# Sequence variants of a minibinder against a Ruoffia acetyltransferase

The target is ribosomal protein S18-alanine N-acetyltransferase from Ruoffia.

Target sequence: MDRIRPIIDDEPLWSRSDQSFSLRLAKAEDVPLFIELENDAYKGFHAWTQQDFEHDWFRNPYCVYILVEDTTDKEVVAMISGRFLAKGAHISHLLVREKYQNQRLGSKLLDLWIRLAEIEEVPIITLEVRESNTIAQNLYYGQNFKKHGIKENYYSDNKETAFLLKREMPNA

Starting binder sequence: SATEELEREYRRLVYRYTAGLNRIAEEYPAVYEALEQLFPNKPIIRVDLSGFTDEDHRRQAREALRILERAWEVRRRM

Folding the sequences together gives this model.
């Protein structure tokens, strides 16, 4: 955790075409924003409720929430979040607002999470992804995540199956 | 700033909690499973200490939980 904040604060601006983006760690006042980002990115699908985000933020001491801001207006346009423990790093959310999709922000956030996992020397990264979300699945597979199981009826909104993915870290 | 001081205090408490948790888990690996119920996609539940039969380990778990609760108090002020 102590090594994550300087890395995020020192991350150079991310540029694409005429837009640039900066990174920061979330603050308590950002917590109401997390559900808004989920709603925008998924158009009404909800993996977590506002209460779930509040519980994680206030009660999970290992949580990490990394925000991407458009530098022109300071709008938060993307987020990656999860937890870092000695036994592994888990991705809970990788969200990009609809307007900003297809600008490789999701890929860059995933690359960042992998780099943080290397620095923190965790042995594994894990996540769940909807069976229907083949775009996200292909992003993860392209970064050496592999499916290792499923959980049926996992998502409470539509009872969709989750694929369980993992990435084993080298030299763990 | 006051916010930066709260962040340092919070990280200090989390390190102390983590160190306490690791000491317990070296002797009781199942303790990670019980305490992981505090982490995501699960509601806050009361931690049941009755599974610790050794009084010394029960005292260590109780102390770790006290540190975690203090960390939660600092977190809310941040």
């Amino acid at each position: 955790m102590d090594r994550i904040r300087p890395i995020i604060d020192d991350e150079p601006l991310w540029s694409r075409s005429d837009q640039s983006f900066s990174l920061r760690l979330a603050k308590a006042e950002d917590v109401p924003l997390f559900i808004e980002l989920e709603n925008d990115a998924y158009k009404g699908f909800h993996a977590w409720t506002q209460q779930d985000f509040e519980h994680d933020w206030f009660r999970n001491p290992y949580c990490v929430y990394i925000l991407v801001e458009d530098t022109t207006d300071k709008e938060v346009v993307a987020m990656i979040s999860g937890r870092f423990l000695a036994k592994g790093a888990h991705i809970s959310h990788l969200l990009v607002r609809e307007k900003y999709q297809n600008q490789r922000l999701g890929s860059k956030l995933l690359d960042l999470w992998i780099r943080l996992a290397e620095i923190e020397e965790v042995p594994i990264i894990t996540l769940e992804v909807r069976e229907s979300n083949t775009i996200a699945q292909n992003l993860y597979y392209g970064q050496n995540f592999k499916k290792h199981g499923i959980k049926e009826n996992y998502y409470s909104d539509n009872k969709e199956t989750a694929f369980l993915l993992k990435r084993e870290m080298p030299n763990a | 700033s006051a916010t930066e001081e709260l962040e340092r205090e919070y990280r200090r408490l989390v390190y102390r909690y983590t160190a306490g948790l690791n000491r317990i888990a070296e002797e009781y690996p199942a303790v990670y499973e019980a305490l992981e119920q505090l982490f995501p996609n699960k509601p806050i539940i009361r931690v049941d200490l009755s599974g610790f039969t050794d009084e010394d380990h029960r005292r260590q778990a109780r102390e770790a939980l006290r540190i975690l609760e203090r960390a939660w108090e600092v977190r809310r002020r941040m």

Every structure and binding effect described here is a computed prediction, not a measurement.

## Trial 1: I44V

Provided I44V is present, the binder's hold on the target is predicted to loosen sharply. Binder loop residue I44 rests against target H55, and with valine the model finds no reliable binding arrangement. Valine is one carbon smaller, so it may fall short of the histidine ring.

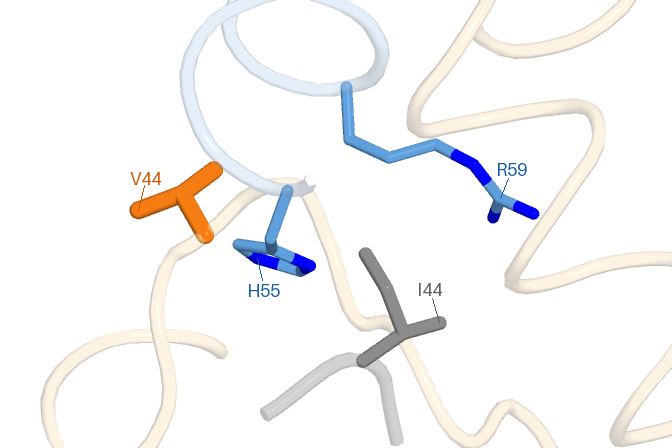
I44V overlaid on the earlier pose, with the old side chain gray, the new one orange, and target H55 and R59 blue. The close-ups each come from a single predicted structure, whose polar contacts are dashed; the text follows the consensus of the predictions, so the two can differ.

## Trial 2: P40D and P43R

With P40D and P43R, predicted binding weakens. Binder P40, in helix 2, lies against target W48, while loop residue P43 grazes target H55. The variant docks differently: D40 only brushes target R83 and Y154, and R43 has no lasting partner. Losing the proline's nonpolar contact with tryptophan may contribute.

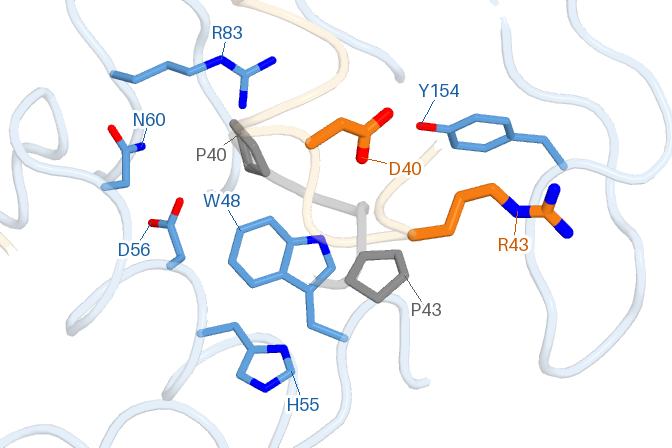
P40D and P43R, with target W48, H55, R83 and Y154.

## Trial 3: P40D

The P40D variant is expected to bind far less avidly than the parent sequence. The contact with target W48 gives way to no dependable pose at all. Aspartate alone is therefore enough to hurt the prediction in this background.

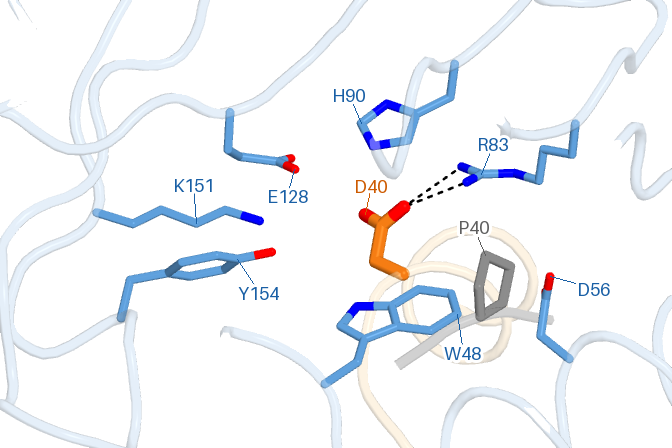
P40D, with target W48, D56, R83 and Y154.

## Trial 4: L68I

In silico, L68I should lower affinity greatly. Binder L68, in helix 3, sits against target P61, and the isoleucine variant cannot be placed with confidence. The two side chains match in size and are both hydrophobic, which suggests that branching shape matters here.

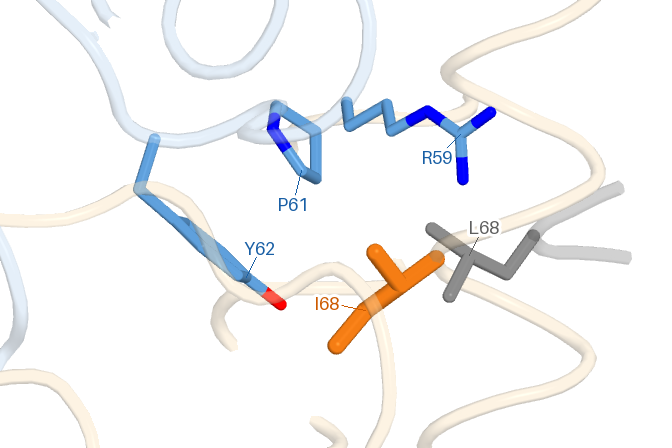
L68I, with target R59, P61 and Y62.

## Trial 5: Y10V

Once Y10V is present, the modelled hold loosens drastically. Binder Y10 meets target P61 from helix 1, whereas the valine variant has no settled docking. An aromatic ring offers proline a broad face that a small branched side chain probably cannot replace.

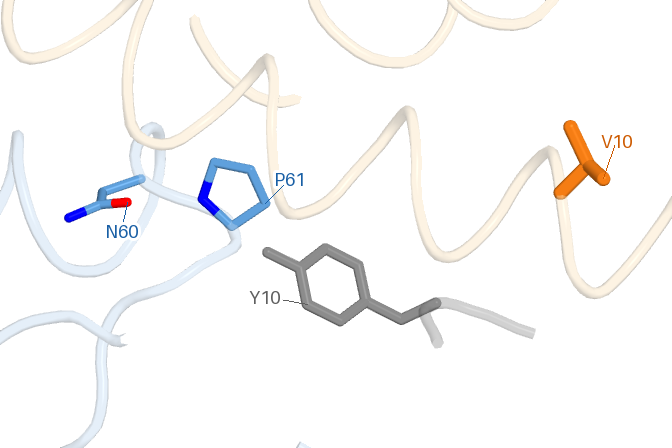
Y10V overlaid on the earlier pose, with target N60 and P61.

## Trial 6: L38Q

With L38Q, predicted binding weakens severely. Binder L38, in helix 2, only skims target H55, yet glutamine leaves no trustworthy complex. So faint a contact does not explain the loss, though leucine might support the binder's own fold.

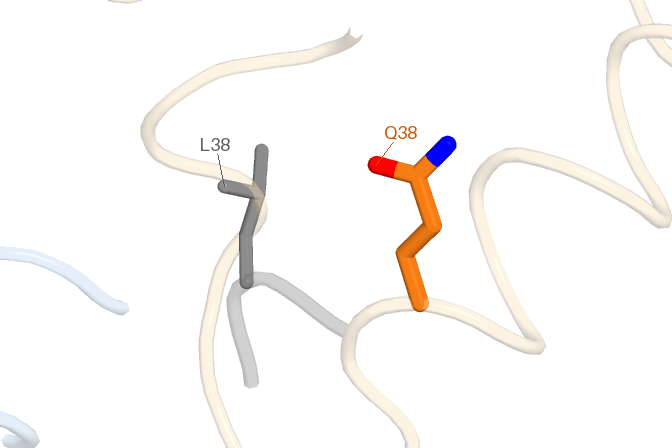
L38Q overlaid on the earlier pose, with no target residue close enough to draw.

## Trial 7: E7R

The E7R variant is expected to bind much less avidly than the parent sequence. Binder E7, in helix 1, forms a salt bridge with target R5. The variant has no convincing pose, plausibly because attraction becomes repulsion between two arginines.

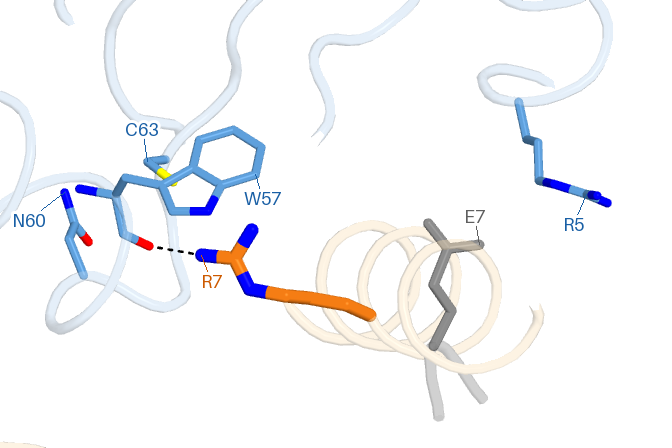
E7R, with target R5, W57, N60 and C63.

## Trial 8: L38S and R76V

In silico, L38S with R76V should lower affinity steeply. Binder R76, in helix 3, leans on target F58 but lies near the like-charged target R59. Although valine removes that charge, no reliable complex emerges. Lost F58 packing, another polar residue at binder position 38, or both could be responsible.

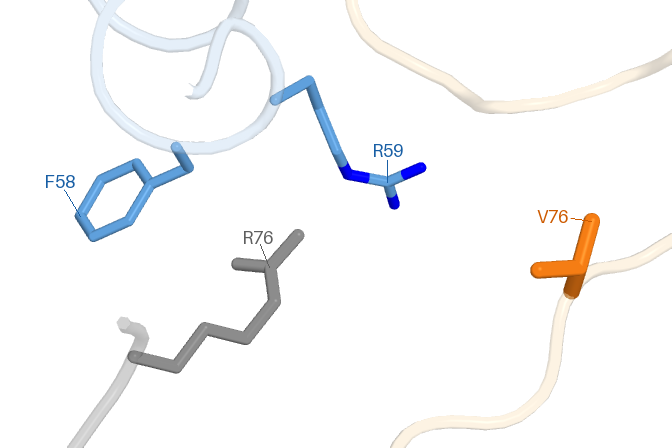
R76V overlaid on the earlier pose, with target F58 and R59.

## Trial 9: K42P and P43R

Provided K42P and P43R are present, the binder's hold is predicted to tighten. In the binder loop, K42 has no stable partner and P43 hardly reaches target H55. The new P42 nestles against target W48, D52 and D56, and its backbone hydrogen-bonds to H55. Binder R43 forms a salt bridge with target D52.

Proline may stiffen the loop while arginine complements the acidic surface, but this trial cannot divide the credit. Both replacements enter the parent sequence.

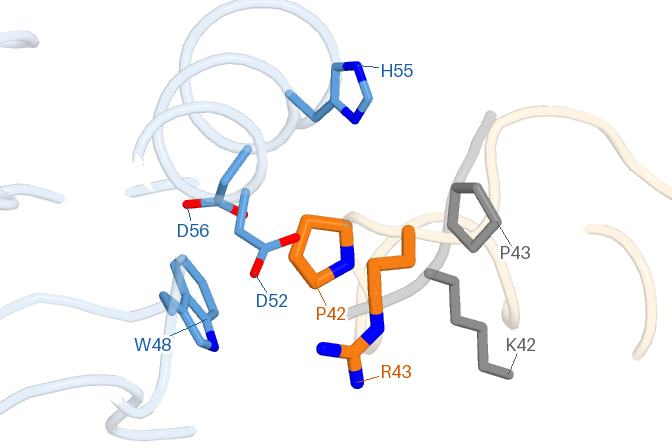
K42P and P43R, with target W48, D52, H55 and D56.

## Trial 10: P42V and L68E

With P42V and L68E, computed binding weakens dramatically, and the binder has no clear placement. Valine removes the ring lying against target W48, D52 and D56, while glutamate puts a charge where leucine covers the nonpolar target P61. Either change could be at fault.

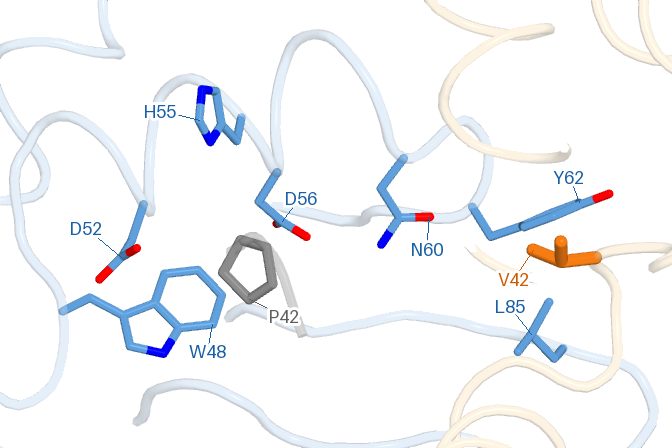
P42V overlaid on the earlier pose, with target W48, D52, H55 and D56.

## Trial 11: P40D

The P40D variant is predicted to bind more avidly than the current parent sequence. Here binder P40 touches target R83, and D40 forms salt bridges with target R83 and K87. Binder E36 and F39 also gain contact with target L85, and the F39 backbone hydrogen-bonds to target R83.

This sequence differs from that of trial 2 only by K42P, so P42 apparently sets the loop up to accommodate aspartate. P40D is carried forward.

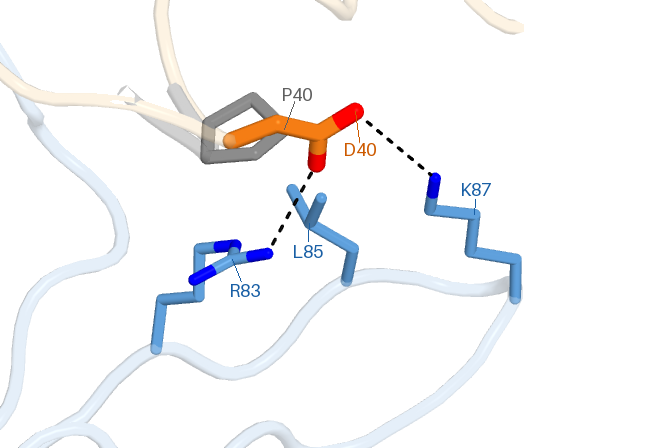
P40D, with target R83, L85 and K87.

## Trial 12: L68T

In silico, L68T should lower affinity substantially. Binder T68 fails to maintain leucine's contact with target P61, and binder F39 loses its links to target R83 and L85. Threonine is smaller, more polar and, like isoleucine, branched next to the backbone, so leucine's reach and shape seem important.

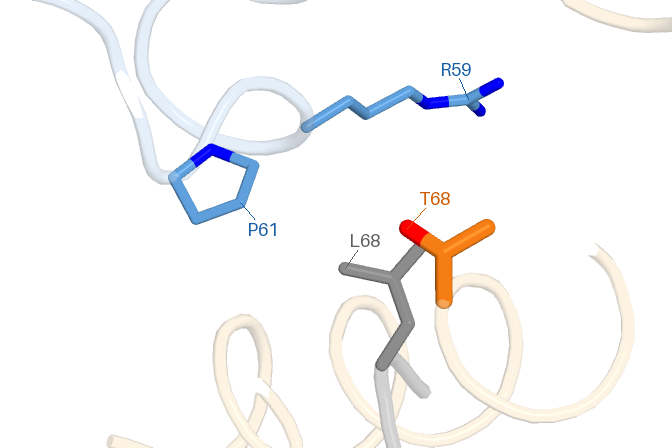
L68T, with target R59 and P61.

## Trial 13: Y17R

Once Y17R is present, the predicted hold loosens greatly. Binder Y17, in helix 1, lies against target Y62, whereas R17 hydrogen-bonds to the backbone of target C63. The binder shifts, bringing its L6 onto target L23, R24 and L25. Binder Y10 and V14 leave target P61, and binder T18 loses its hydrogen bond to target Y62. The new contacts seem a poor trade.

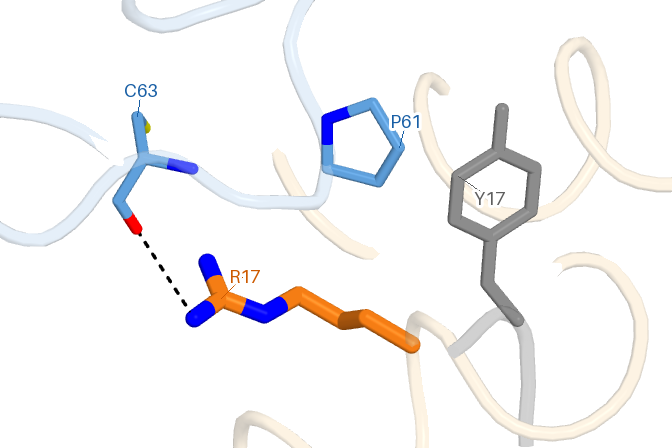
Y17R with the old binder overlaid on the new pose, beside target P61 and C63.

## Trial 14: D40Q

With D40Q, predicted binding holds about steady. Binder Q40 touches target R83 without either salt bridge. Binder F39 loses target L85, and binder R43 loses a hydrogen bond to the backbone of target A47. Negative charge thus appears dispensable, and the gain in trial 11 may owe something to removing proline. The parent sequence keeps D40.

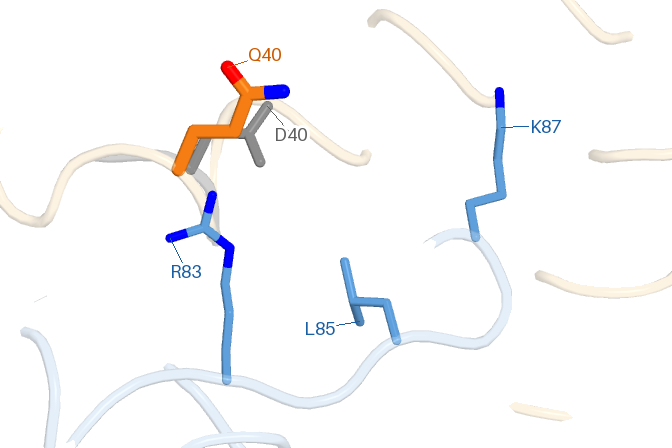
D40Q, with target R83, L85 and K87.

## Trial 15: F39P and I45P

The variant with F39P and I45P is expected to bind far less avidly than the parent sequence. Binder F39, in helix 2, spans target N60, P61, Y62 and L85, while loop residue I45 meets target H55. No credible pose survives. The prolines remove hydrophobic bulk and may distort the backbone, but their effects cannot be separated.

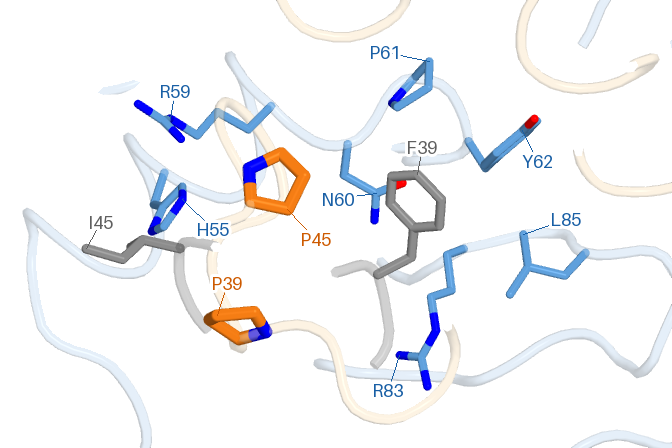
F39P and I45P overlaid on the earlier pose, with target H55, N60, P61, Y62 and L85.

## Trial 16: R75Y

In silico, R75Y should lower affinity sharply. Binder R75, in helix 3, lies along target W57 and F58 and hydrogen-bonds to the W57 backbone. Tyrosine retains only F58. The pose slips: binder Y10 and V14 give up target P61 to binder T18 and L21, and binder Y17 leaves target Y62. Arginine's hydrogen bond may help keep the helices in register.

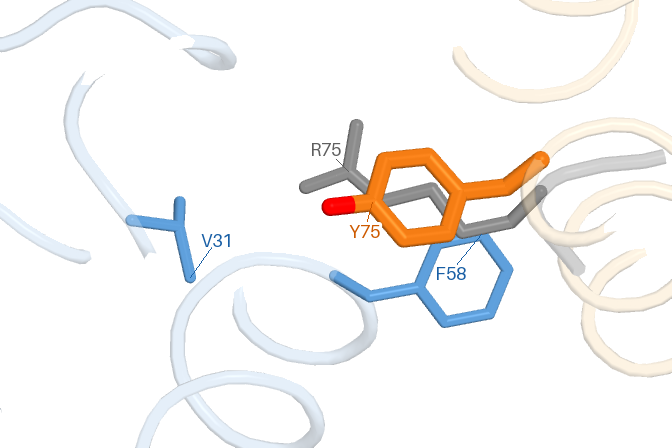
R75Y with the old binder overlaid on the new pose, beside target V31 and F58.

## Trial 17: Y17L

Provided Y17L is present, the modelled hold tightens. Leucine keeps the contact with target Y62, which also gains packing from binder V14 and a hydrogen bond from the binder's T18 backbone. Binder A25 reaches target K87, while binder E36 loses target L85 and its salt bridge to K87.

Unlike arginine, a compact nonpolar side chain may let helix 1 settle around target Y62. Y17L is kept.

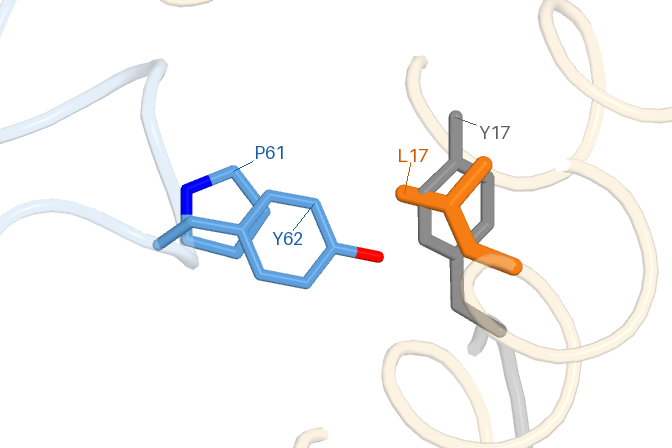
Y17L, with target P61 and Y62.

## What the predictions favor

The best design combines Y17L, P40D, K42P and P43R. It has a confidently modelled interface and is predicted to bind far better than the starting sequence.

Final binder sequence: SATEELEREYRRLVYRLTAGLNRIAEEYPAVYEALEQLFDNPRIIRVDLSGFTDEDHRRQAREALRILERAWEVRRRM

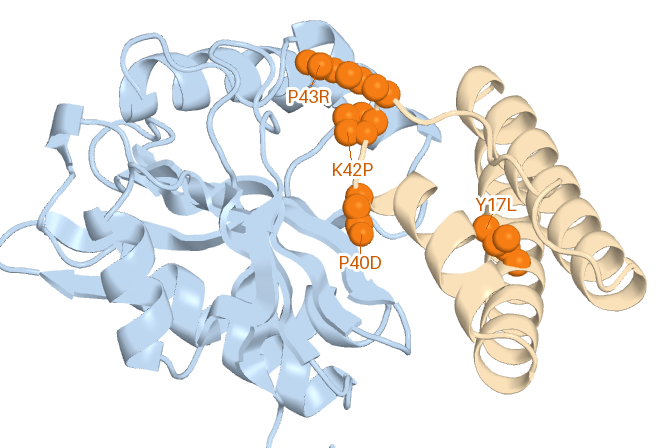
The final complex, with the target pale blue, the binder pale orange, and side chains that differ from the start as orange spheres.

The predictions favor a closely fitted hydrophobic surface around target P61 and Y62, built from binder Y10, V14, L17, L21, F39 and L68, with hydrogen bonds from T18. Among the residues tried, tyrosine does best at position 10 and leucine at 17 and 68.

Around that center, they favor binder P42 and R43 together against target W48, D52 and D56. With that loop in place, aspartate or glutamine suits position 40 beside target R83. Binder W72 and R75 supply hydrogen bonds to the target backbone at R59 and W57, respectively.

They disfavor charge reversal at binder position 7, arginine at 17, glutamine at 38, valine at 10 or 44, beta-branched residues at 68, tyrosine at 75, and aspartate at 40 without proline at 42.